Redesigning a nanobody against a thiamine-binding protein domain, change by change

The target is a thiamine-binding protein domain-containing protein from Bacteria candidate phyla, and the binder is a nanobody of 115 residues.

Target sequence: MSFMTLVSMTPLEEGESVSQHVAKVVDVVDQSGLPYVITPMGTIIESKTWDEVMTVLKQGFMKMKEECSRISISIKIDYREGKNSRMKAKIESLEQKLGKELHKID
Starting nanobody: QVQLQESGGGLVQAGGSLRLSCAVSGITFSSYSYYWYRQAPGKQRELVAIISRNGLTVYADSAKGRFTISRDNTKNTVYLQMDNLKPEDTAVYYCNAKYNFEDYWGQGTQVTVSS

The predicted pose of the binder on its target:
């Protein structure tokens, strides 16, 4: 079983403080030990349970709330029964179907 | 060989306290985040608490204010201090180590809270 979660958590405030607050949330995700990847459109997190990822996201929110009064959160979840390590497997499946290596961020 | 061994479970009266221990070997203890889970009979396994690699703690709502997770890097041990125990806390408690795609589990320790 796995949950693949795309999250974007952004303060709705002006200026350079946006990136500093986002970085604190990314650090919460990194410290959780869950597999994740950073993309320009958000952070993709893989978890085996709903509670794992939602607890981590709640902590990220609580951290941002310490300094921000308005926060936008986008969450998209792809659940698949019986699969693990889906982020890497999805890329490998596409490469196998196309018969070539695709461009990826290292 | 990675091993997570839980101990400290047992029978306790409601309102009492227990301290669970999880002794870890076969990995670099400080590099992992540690999770406590529990599973009551006929229920799905549920998260109780997380302690990150740098010591930051996160709790499920059911555990807040009553349970404390901690880690001792010199003893390679994770703890769960459980206070004000209730019959609904009766479950097998599992220790879990996570780092990226590495995911290691203990065999669990039984906690039984009598009314």
């Amino acid at each position: 079983m796995s949950f693949m979660t795309l999250v974007s958590m952004t303060p709705l405030e002006e200026g350079e403080s946006v990136s500093q607050h986002v970085a604190k949330v990314v650090d919460v995700v990194d410290q959780s030990g869950l597999p994740y990847v950073i993309t320009p459109m958000g952070t993709i997190i893989e978890s085996k349970t709903w509670d794992e990822v939602m607890t981590v996201l709640k902590q990220g929110f609580m951290k941002m709330k310490e300094e921000c009064s308005r926060i936008s959160i986008s969450i998209k979840i792809d659940y698949r029964e019986g699969k693990n390590s889906r982020m890497k497997a999805k890329i490998e499946s596409l490469e196998q179907k196309l018969g070539k290596e695709l461009h990826k961020i290292d | 060989q990675v091993q997570l061994q839980e101990s400290g479970g047992g029978l306790v009266q409601a309102g009492g306290s227990l301290r669970l221990s999880c002794a870890v070997s076969g990995i670099t203890f400080s590099s992992y985040s540690y999770y406590w889970y529990r599973q009551a009979p006929g229920k799905q396994r549920e998260l109780v608490a997380i302690i990150s690699r740098n010591g930051l703690t996160v709790y499920a709502d059911s555990a807040k204010g009553r349970f404390t997770i901690s880690r001792d890097n010199t003893k390679n041990t994770v703890y769960l201090q459980m206070d004000n125990l209730k019959p609904e806390d009766t479950a097998v408690y599992y220790c879990n180590a996570k780092y990226n795609f590495e995911d290691y589990w203990g065999q669990g320790t039984q906690v039984t809270v009598s009314s």

Residues are numbered sequentially along each chain as shown, not by an antibody scheme. The nanobody sits over two helical stretches of the target, one around V28 to S32 and the other running from D51 to K63, plus the loop G33 to P35 that follows the first. K48, E46, S85 and M87 lie at the edge. The site mixes acids (D30, E52), lysines (K48, K63), exposed backbone and a few greasy patches. In the starting design, all three CDRs touch it, helped by framework residues Y37 and L47.

Everything here, structures and rankings alike, is computed; no binding measurement stands behind any of it. Each round makes one or two changes to the best design so far, which I call the reference.

The first round paired S33->N in CDR1 with N54->D in CDR2. The S33 side chain hydrogen-bonded to the target backbone at Q31 and S32, while N54 used its own backbone to hydrogen-bond Q31 and also rested against it. With S33->N and N54->D, the binder is predicted to bind the target less tightly, so the reference stayed put. The model gave no reliable placement for the new residues. Asparagine is bulkier than serine, which may be awkward at 33, but the two effects can't be separated.

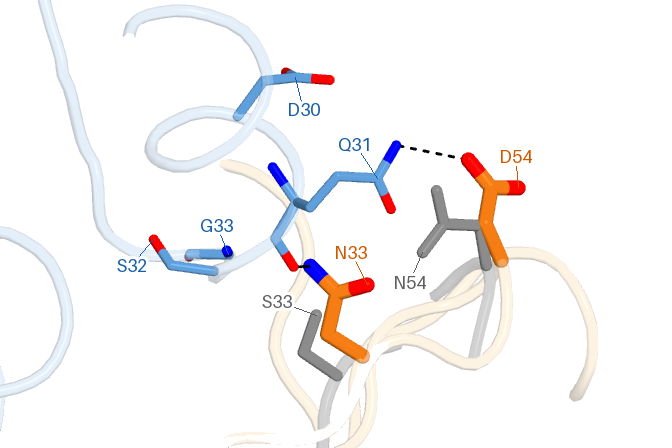
S33->N and N54->D near target residues D30, Q31, S32 and G33, with the old side chains in gray, the new ones in orange and the target's residues in blue. Throughout, dashed lines are the polar contacts of just the one model drawn; the discussion ignores those that don't recur across predictions.

Next came R53->Y and L56->G, both in CDR2. R53 formed a salt bridge with D30 and a hydrogen bond to its backbone; L56 only grazed Q59. It is R53->Y with L56->G that was being evaluated, and the resulting binder is predicted to be looser than the reference, which was kept. No dependable pose emerged for either residue. Tyrosine has no positive charge to offer D30, a likely part of the loss.

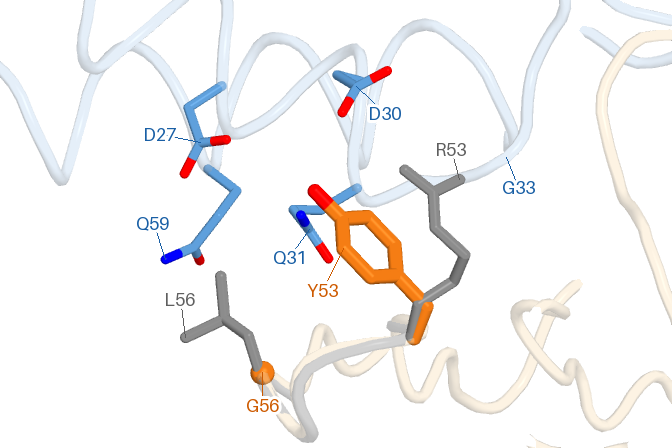
R53->Y and L56->G laid onto the earlier design's pose, near target residues D27, D30, Q31, G33 and Q59.

The following round moved to CDR3 with F101->Q and D103->F. F101 lay against P35, S85 and M87, and D103 made a salt bridge with K48. Looking at F101->Q and D103->F, the predicted binding verdict is unfavorable, and the reference was unchanged. The new contacts couldn't be read with confidence. The pair put a polar side chain where an aromatic one had met greasy residues, and removed the negative charge facing K48; either could plausibly hurt.

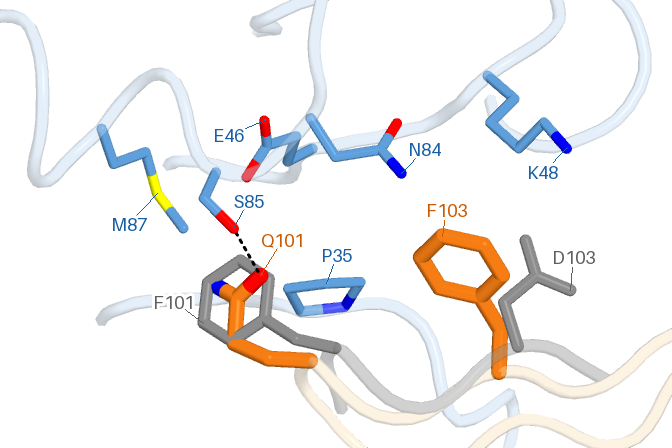
F101->Q and D103->F near target residues P35, E46, K48, N84, S85 and M87.

Y35->S in CDR1 was then combined with Y99->A in CDR3. Y35 hydrogen-bonded to the backbone of S32 and lay against E52, whereas Y99 made only slight contact with G33. The Y35->S, Y99->A variant's predicted grip on the target is looser than before, so it was dropped. Neither new residue could be placed reliably. Serine is much smaller than tyrosine and probably can't fill the same space, though the change at 99 may have contributed.

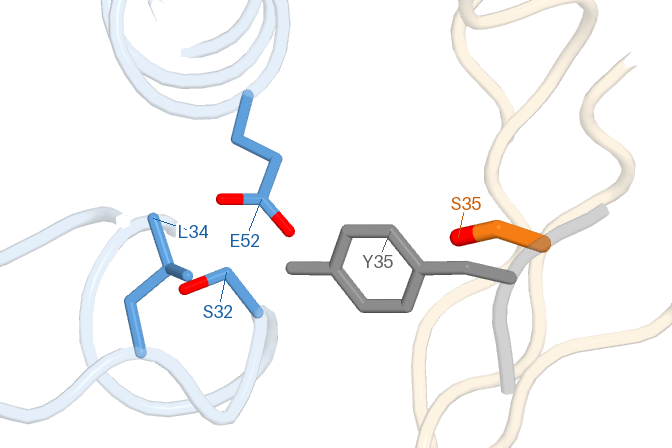
Y35->S near target residues S32, L34 and E52.

R53->Y returned, this time with Y99->T. The starting arginine still had its salt bridge and backbone hydrogen bond at D30, and Y99 its light touch on G33. With R53->Y and Y99->T, the binder is predicted to bind less tightly, and the reference stood. Again the model was unsure where the new side chains go. Losing the positive charge opposite D30 remains a reasonable suspect, but not an isolated one.

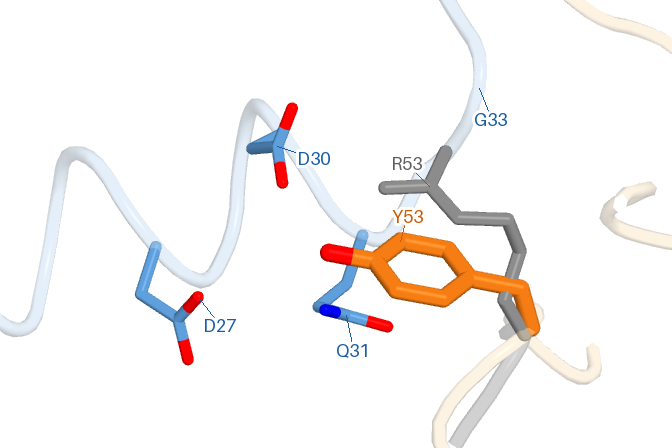
R53->Y laid onto the earlier design's pose, near target residues D27, D30, Q31 and G33.

Y99->T was tried once more, now beside F101->Y. Y99 brushed G33, and F101 covered P35, S85 and M87. It is Y99->T with F101->Y that was being evaluated, and the resulting binder is predicted to be looser than the reference, which was retained. With no trustworthy pose for the new residues, the contacts don't say which change was responsible.

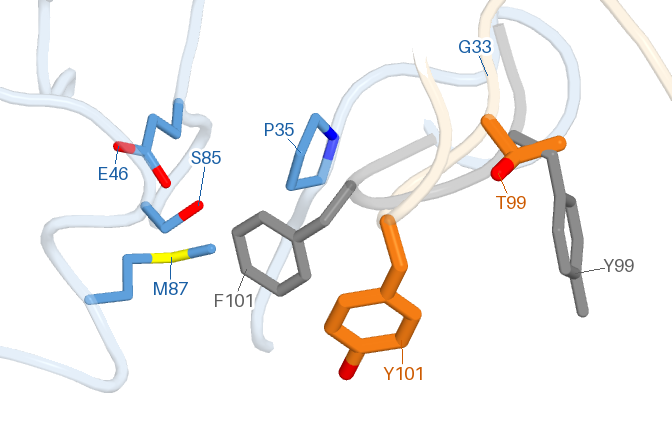
F101->Y and Y99->T near target residues G33, P35, E46, S85 and M87.

N100->Y, also in CDR3, was tested alone. N100 met the target through a backbone-to-backbone hydrogen bond with G33. Looking at N100->Y, the predicted binding verdict is neutral, and the reference was left as it was. Y100 kept that same hydrogen bond, while F101 lost its contact with S85. Since the bond runs through the backbone, the side chain here probably matters less.

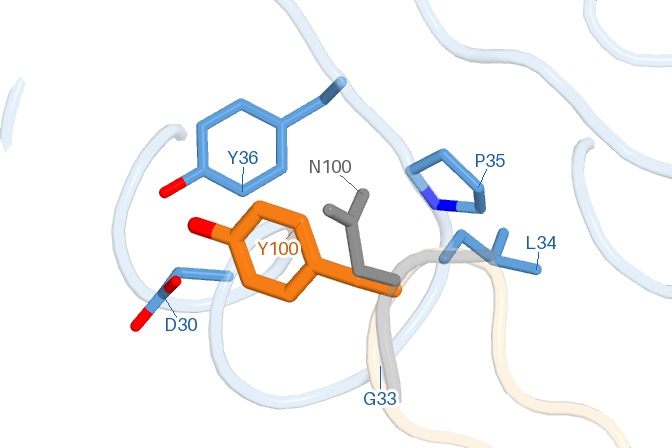
N100->Y near target residues D30, G33, L34, P35 and Y36.

N100->Y was then joined by D103->Q. N100 held G33 through the backbone, and D103 held K48 through a salt bridge. The N100->Y, D103->Q variant's predicted grip is looser than before, so the reference did not change. The new residues had no clear pose. Because N100->Y alone was neutral, suspicion falls on D103->Q: glutamine is uncharged and can't replace the salt bridge to K48.

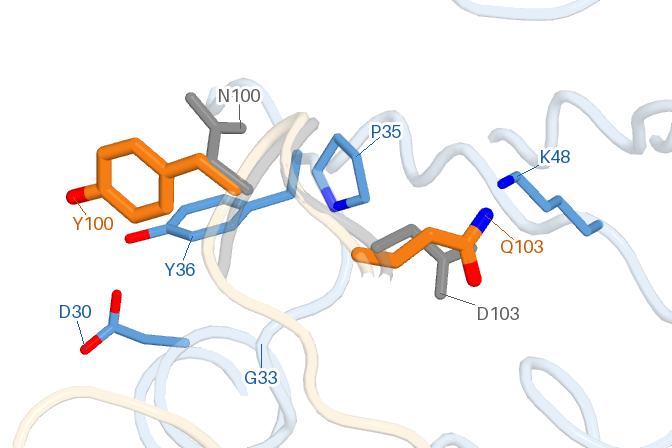
N100->Y and D103->Q laid onto the earlier design's pose, near target residues D30, G33, P35, Y36 and K48.

Back in CDR2, R53->K was paired with L56->D. R53 had its salt bridge and backbone hydrogen bond at D30; L56 did little beyond grazing Q59. With R53->K and L56->D, the binder is predicted to bind much more tightly, and it became the new reference. K53 kept both D30 interactions and added a backbone-to-backbone hydrogen bond and packing with Q31. D56 gained a salt bridge with K63. S33 also settled against S32, while Y37 lost its packing on E52. Opposite charges at 56 and K63 probably help, but the two changes share the credit.

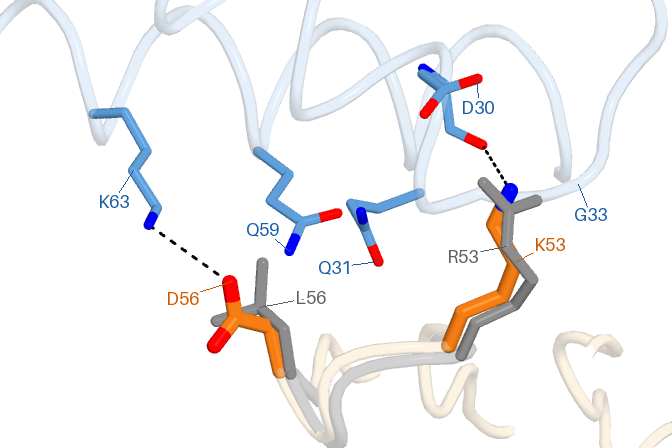
R53->K and L56->D near target residues D30, Q31, G33, Q59 and K63.

A single change followed in CDR3: Y99->E, where tyrosine had only skimmed G33. It is Y99->E that was being evaluated, and the resulting binder is predicted to be tighter than the reference, so it was carried forward. E99 touches G33 just as lightly. Elsewhere S33 lost its hydrogen bond to the Q31 backbone, and D103 lost some packing on K48. These contacts don't explain the gain.

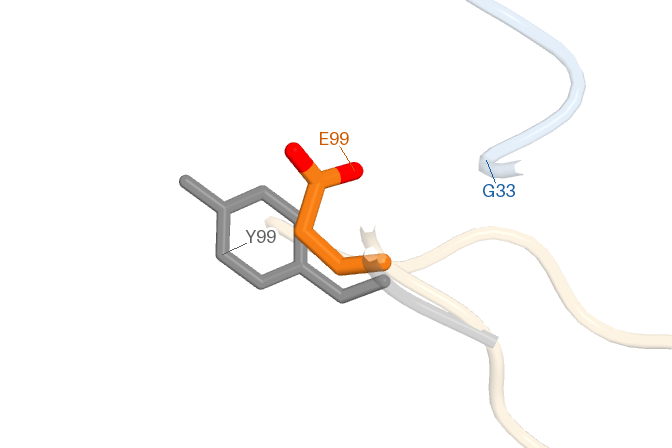
Y99->E near target residue G33.

The next variant changed D56->Y and E99->Y, the latter restoring the original tyrosine. D56 held K63 by a salt bridge; E99 barely met G33. Looking at D56->Y and E99->Y, the predicted binding verdict is strongly unfavorable, and the reference was kept. Y56 only grazed Q59 and K63, and Y99 only G33. S33 switched its hydrogen bond from the S32 backbone to that of Q31, F101 regained M87, I50 lost T55, and K53 lost its hydrogen bond to the D30 backbone. Tyrosine's lack of negative charge opposite K63 is a likely contributor, alongside the reversal at 99.

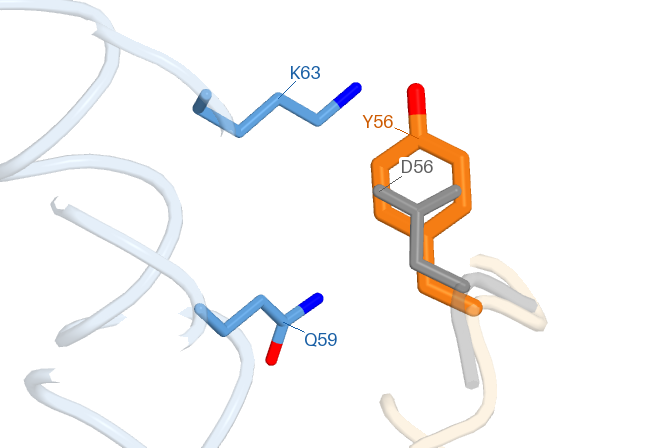
D56->Y near target residues Q59 and K63.

N54->G and N100->L came together next. N54 hydrogen-bonded Q31 through its backbone and lay against it; N100 made its backbone pairing with G33. The N54->G, N100->L variant's predicted grip is far looser than before, and it went no further. Neither new residue had a dependable position. Glycine has no side chain to rest on Q31, which may matter, but leucine's share is unknown.

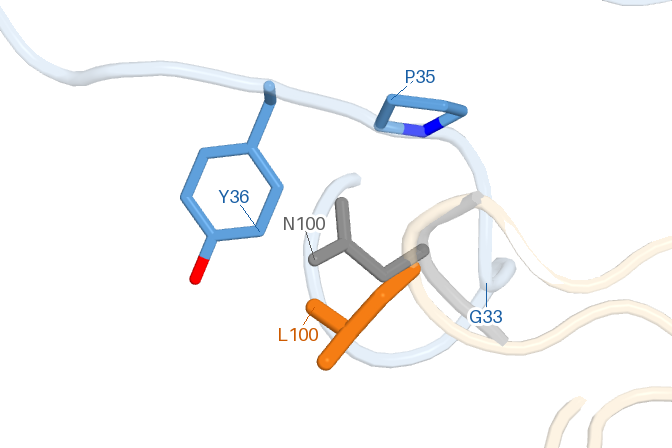
N100->L laid onto the earlier design's pose, near target residues G33, P35 and Y36.

CDR1 was revisited with S33->N and Y35->M. S33 hydrogen-bonded to the S32 backbone and lay against S32, and Y35 hydrogen-bonded to the same backbone. With S33->N and Y35->M, the binder is predicted to bind much less tightly, leaving the reference in place. The model could not settle the new residues. Methionine has no hydroxyl for hydrogen bonding, so that link was probably lost, with N33 possibly adding to the damage.

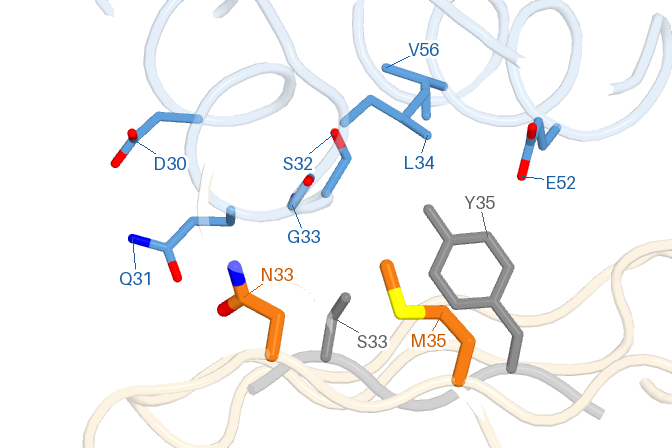
S33->N and Y35->M near target residues D30, Q31, S32, G33, L34, E52 and V56.

S33->A was then combined with S52->F in CDR2. S33 had its hydrogen bond and packing at S32, and S52 sat against Q31. It is S33->A with S52->F that was being evaluated, and the resulting binder is predicted to be tighter than the reference, which it replaced. A33 still rested on S32 without the hydrogen bond, while F52 reached V28, Q31, S32 and Q59. The larger aromatic surface probably helped, though the pair was never split.

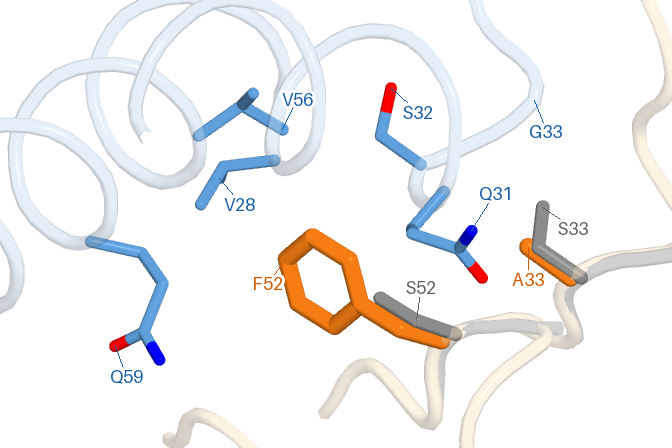
S52->F and S33->A near target residues V28, Q31, S32, G33, V56 and Q59.

T28->I in CDR1 and V58->T in CDR2 followed. T28 had no steady contact with the target; V58 packed on T55 and Q59. Looking at T28->I and V58->T, the predicted binding verdict is neutral, and the reference stayed. I28 also made no steady contact, and T58 only skimmed T55 and Q59. Valine's packing there seems to carry little weight, unless the two changes offset each other.

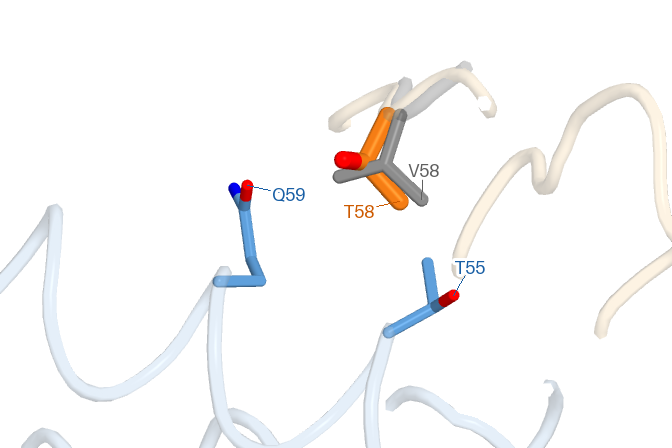
V58->T near target residues T55 and Q59.

E99->S and F101->Y returned the work to CDR3. E99 just touched G33, and F101 now packed on P35 alone. The E99->S, F101->Y variant's predicted grip is no tighter or looser than before, so it was not adopted. S99 still brushed G33. Y101 kept P35 and gained a hydrogen bond to E46, consistent with its added hydroxyl, but K53 lost its hydrogen bond to the D30 backbone. K64 also moved away from the like-charged K58.

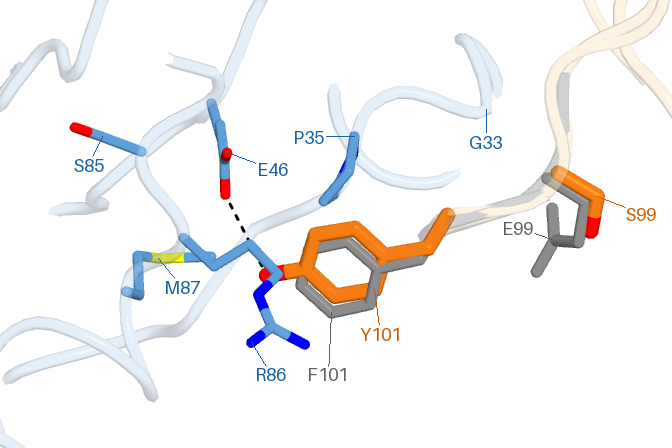
F101->Y and E99->S near target residues G33, P35, E46, S85, R86 and M87.

S31->N in CDR1 was tested with N100->G in CDR3. S31 made no steady contact, and N100 still paired with the G33 backbone. With S31->N and N100->G, the binder is predicted to bind just as tightly, and the reference was unchanged. N31 found no steady contact either, and G100 preserved the backbone hydrogen bond, again suggesting that this link doesn't depend on the side chain.

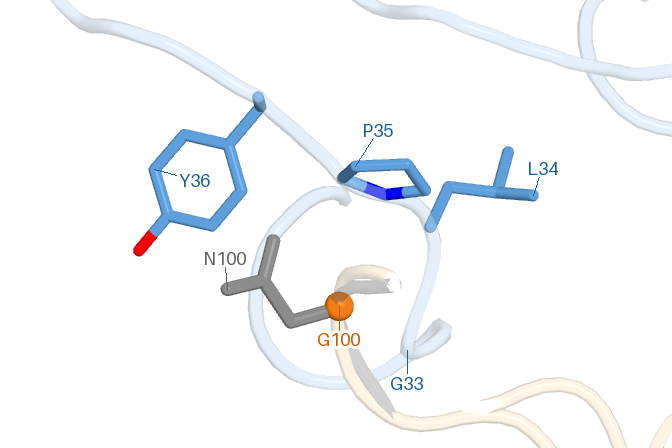
N100->G near target residues G33, L34, P35 and Y36.

The overall best is therefore the design carrying S33->A, S52->F, R53->K, L56->D and Y99->E, predicted to bind far better than the start.

Final nanobody: QVQLQESGGGLVQAGGSLRLSCAVSGITFSSYAYYWYRQAPGKQRELVAIIFKNGDTVYADSAKGRFTISRDNTKNTVYLQMDNLKPEDTAVYYCNAKENFEDYWGQGTQVTVSS

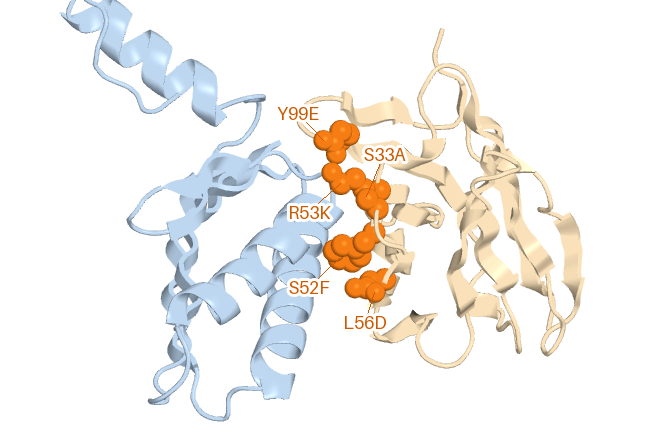
The whole final complex, with the target in pale blue, the binder in pale orange and the side chains that differ from the start as orange spheres.

What does this target want from a binder? The predictions favor a CDR2 with a broad aromatic at 52, covering V28, Q31, S32 and Q59, a lysine at 53 beside D30 and Q31, and an acid at 56 facing K63. Tyrosine at 53 did poorly in both pairings, and replacing the acid at 56 coincided with a large loss. N54 looks worth keeping, though both of its replacements were tested alongside other changes.

In CDR1, position 33 seems to suit something small: alanine was accepted, while asparagine appeared in two losing pairs. Y35 is best left as tyrosine, since neither serine nor methionine came through, again in pairs. In CDR3, an acid at 103 should stay opposite K48, an aromatic at 101 suits P35, and 100 tolerates tyrosine or glycine as long as its backbone reaches G33. Glutamate at 99 is favored over tyrosine, for reasons the contacts leave open.

What to avoid is removing charge opposite D30, K48 or K63, or trimming the side chain at 35. All of this remains a set of predictions, and the lessons from paired changes are the least certain.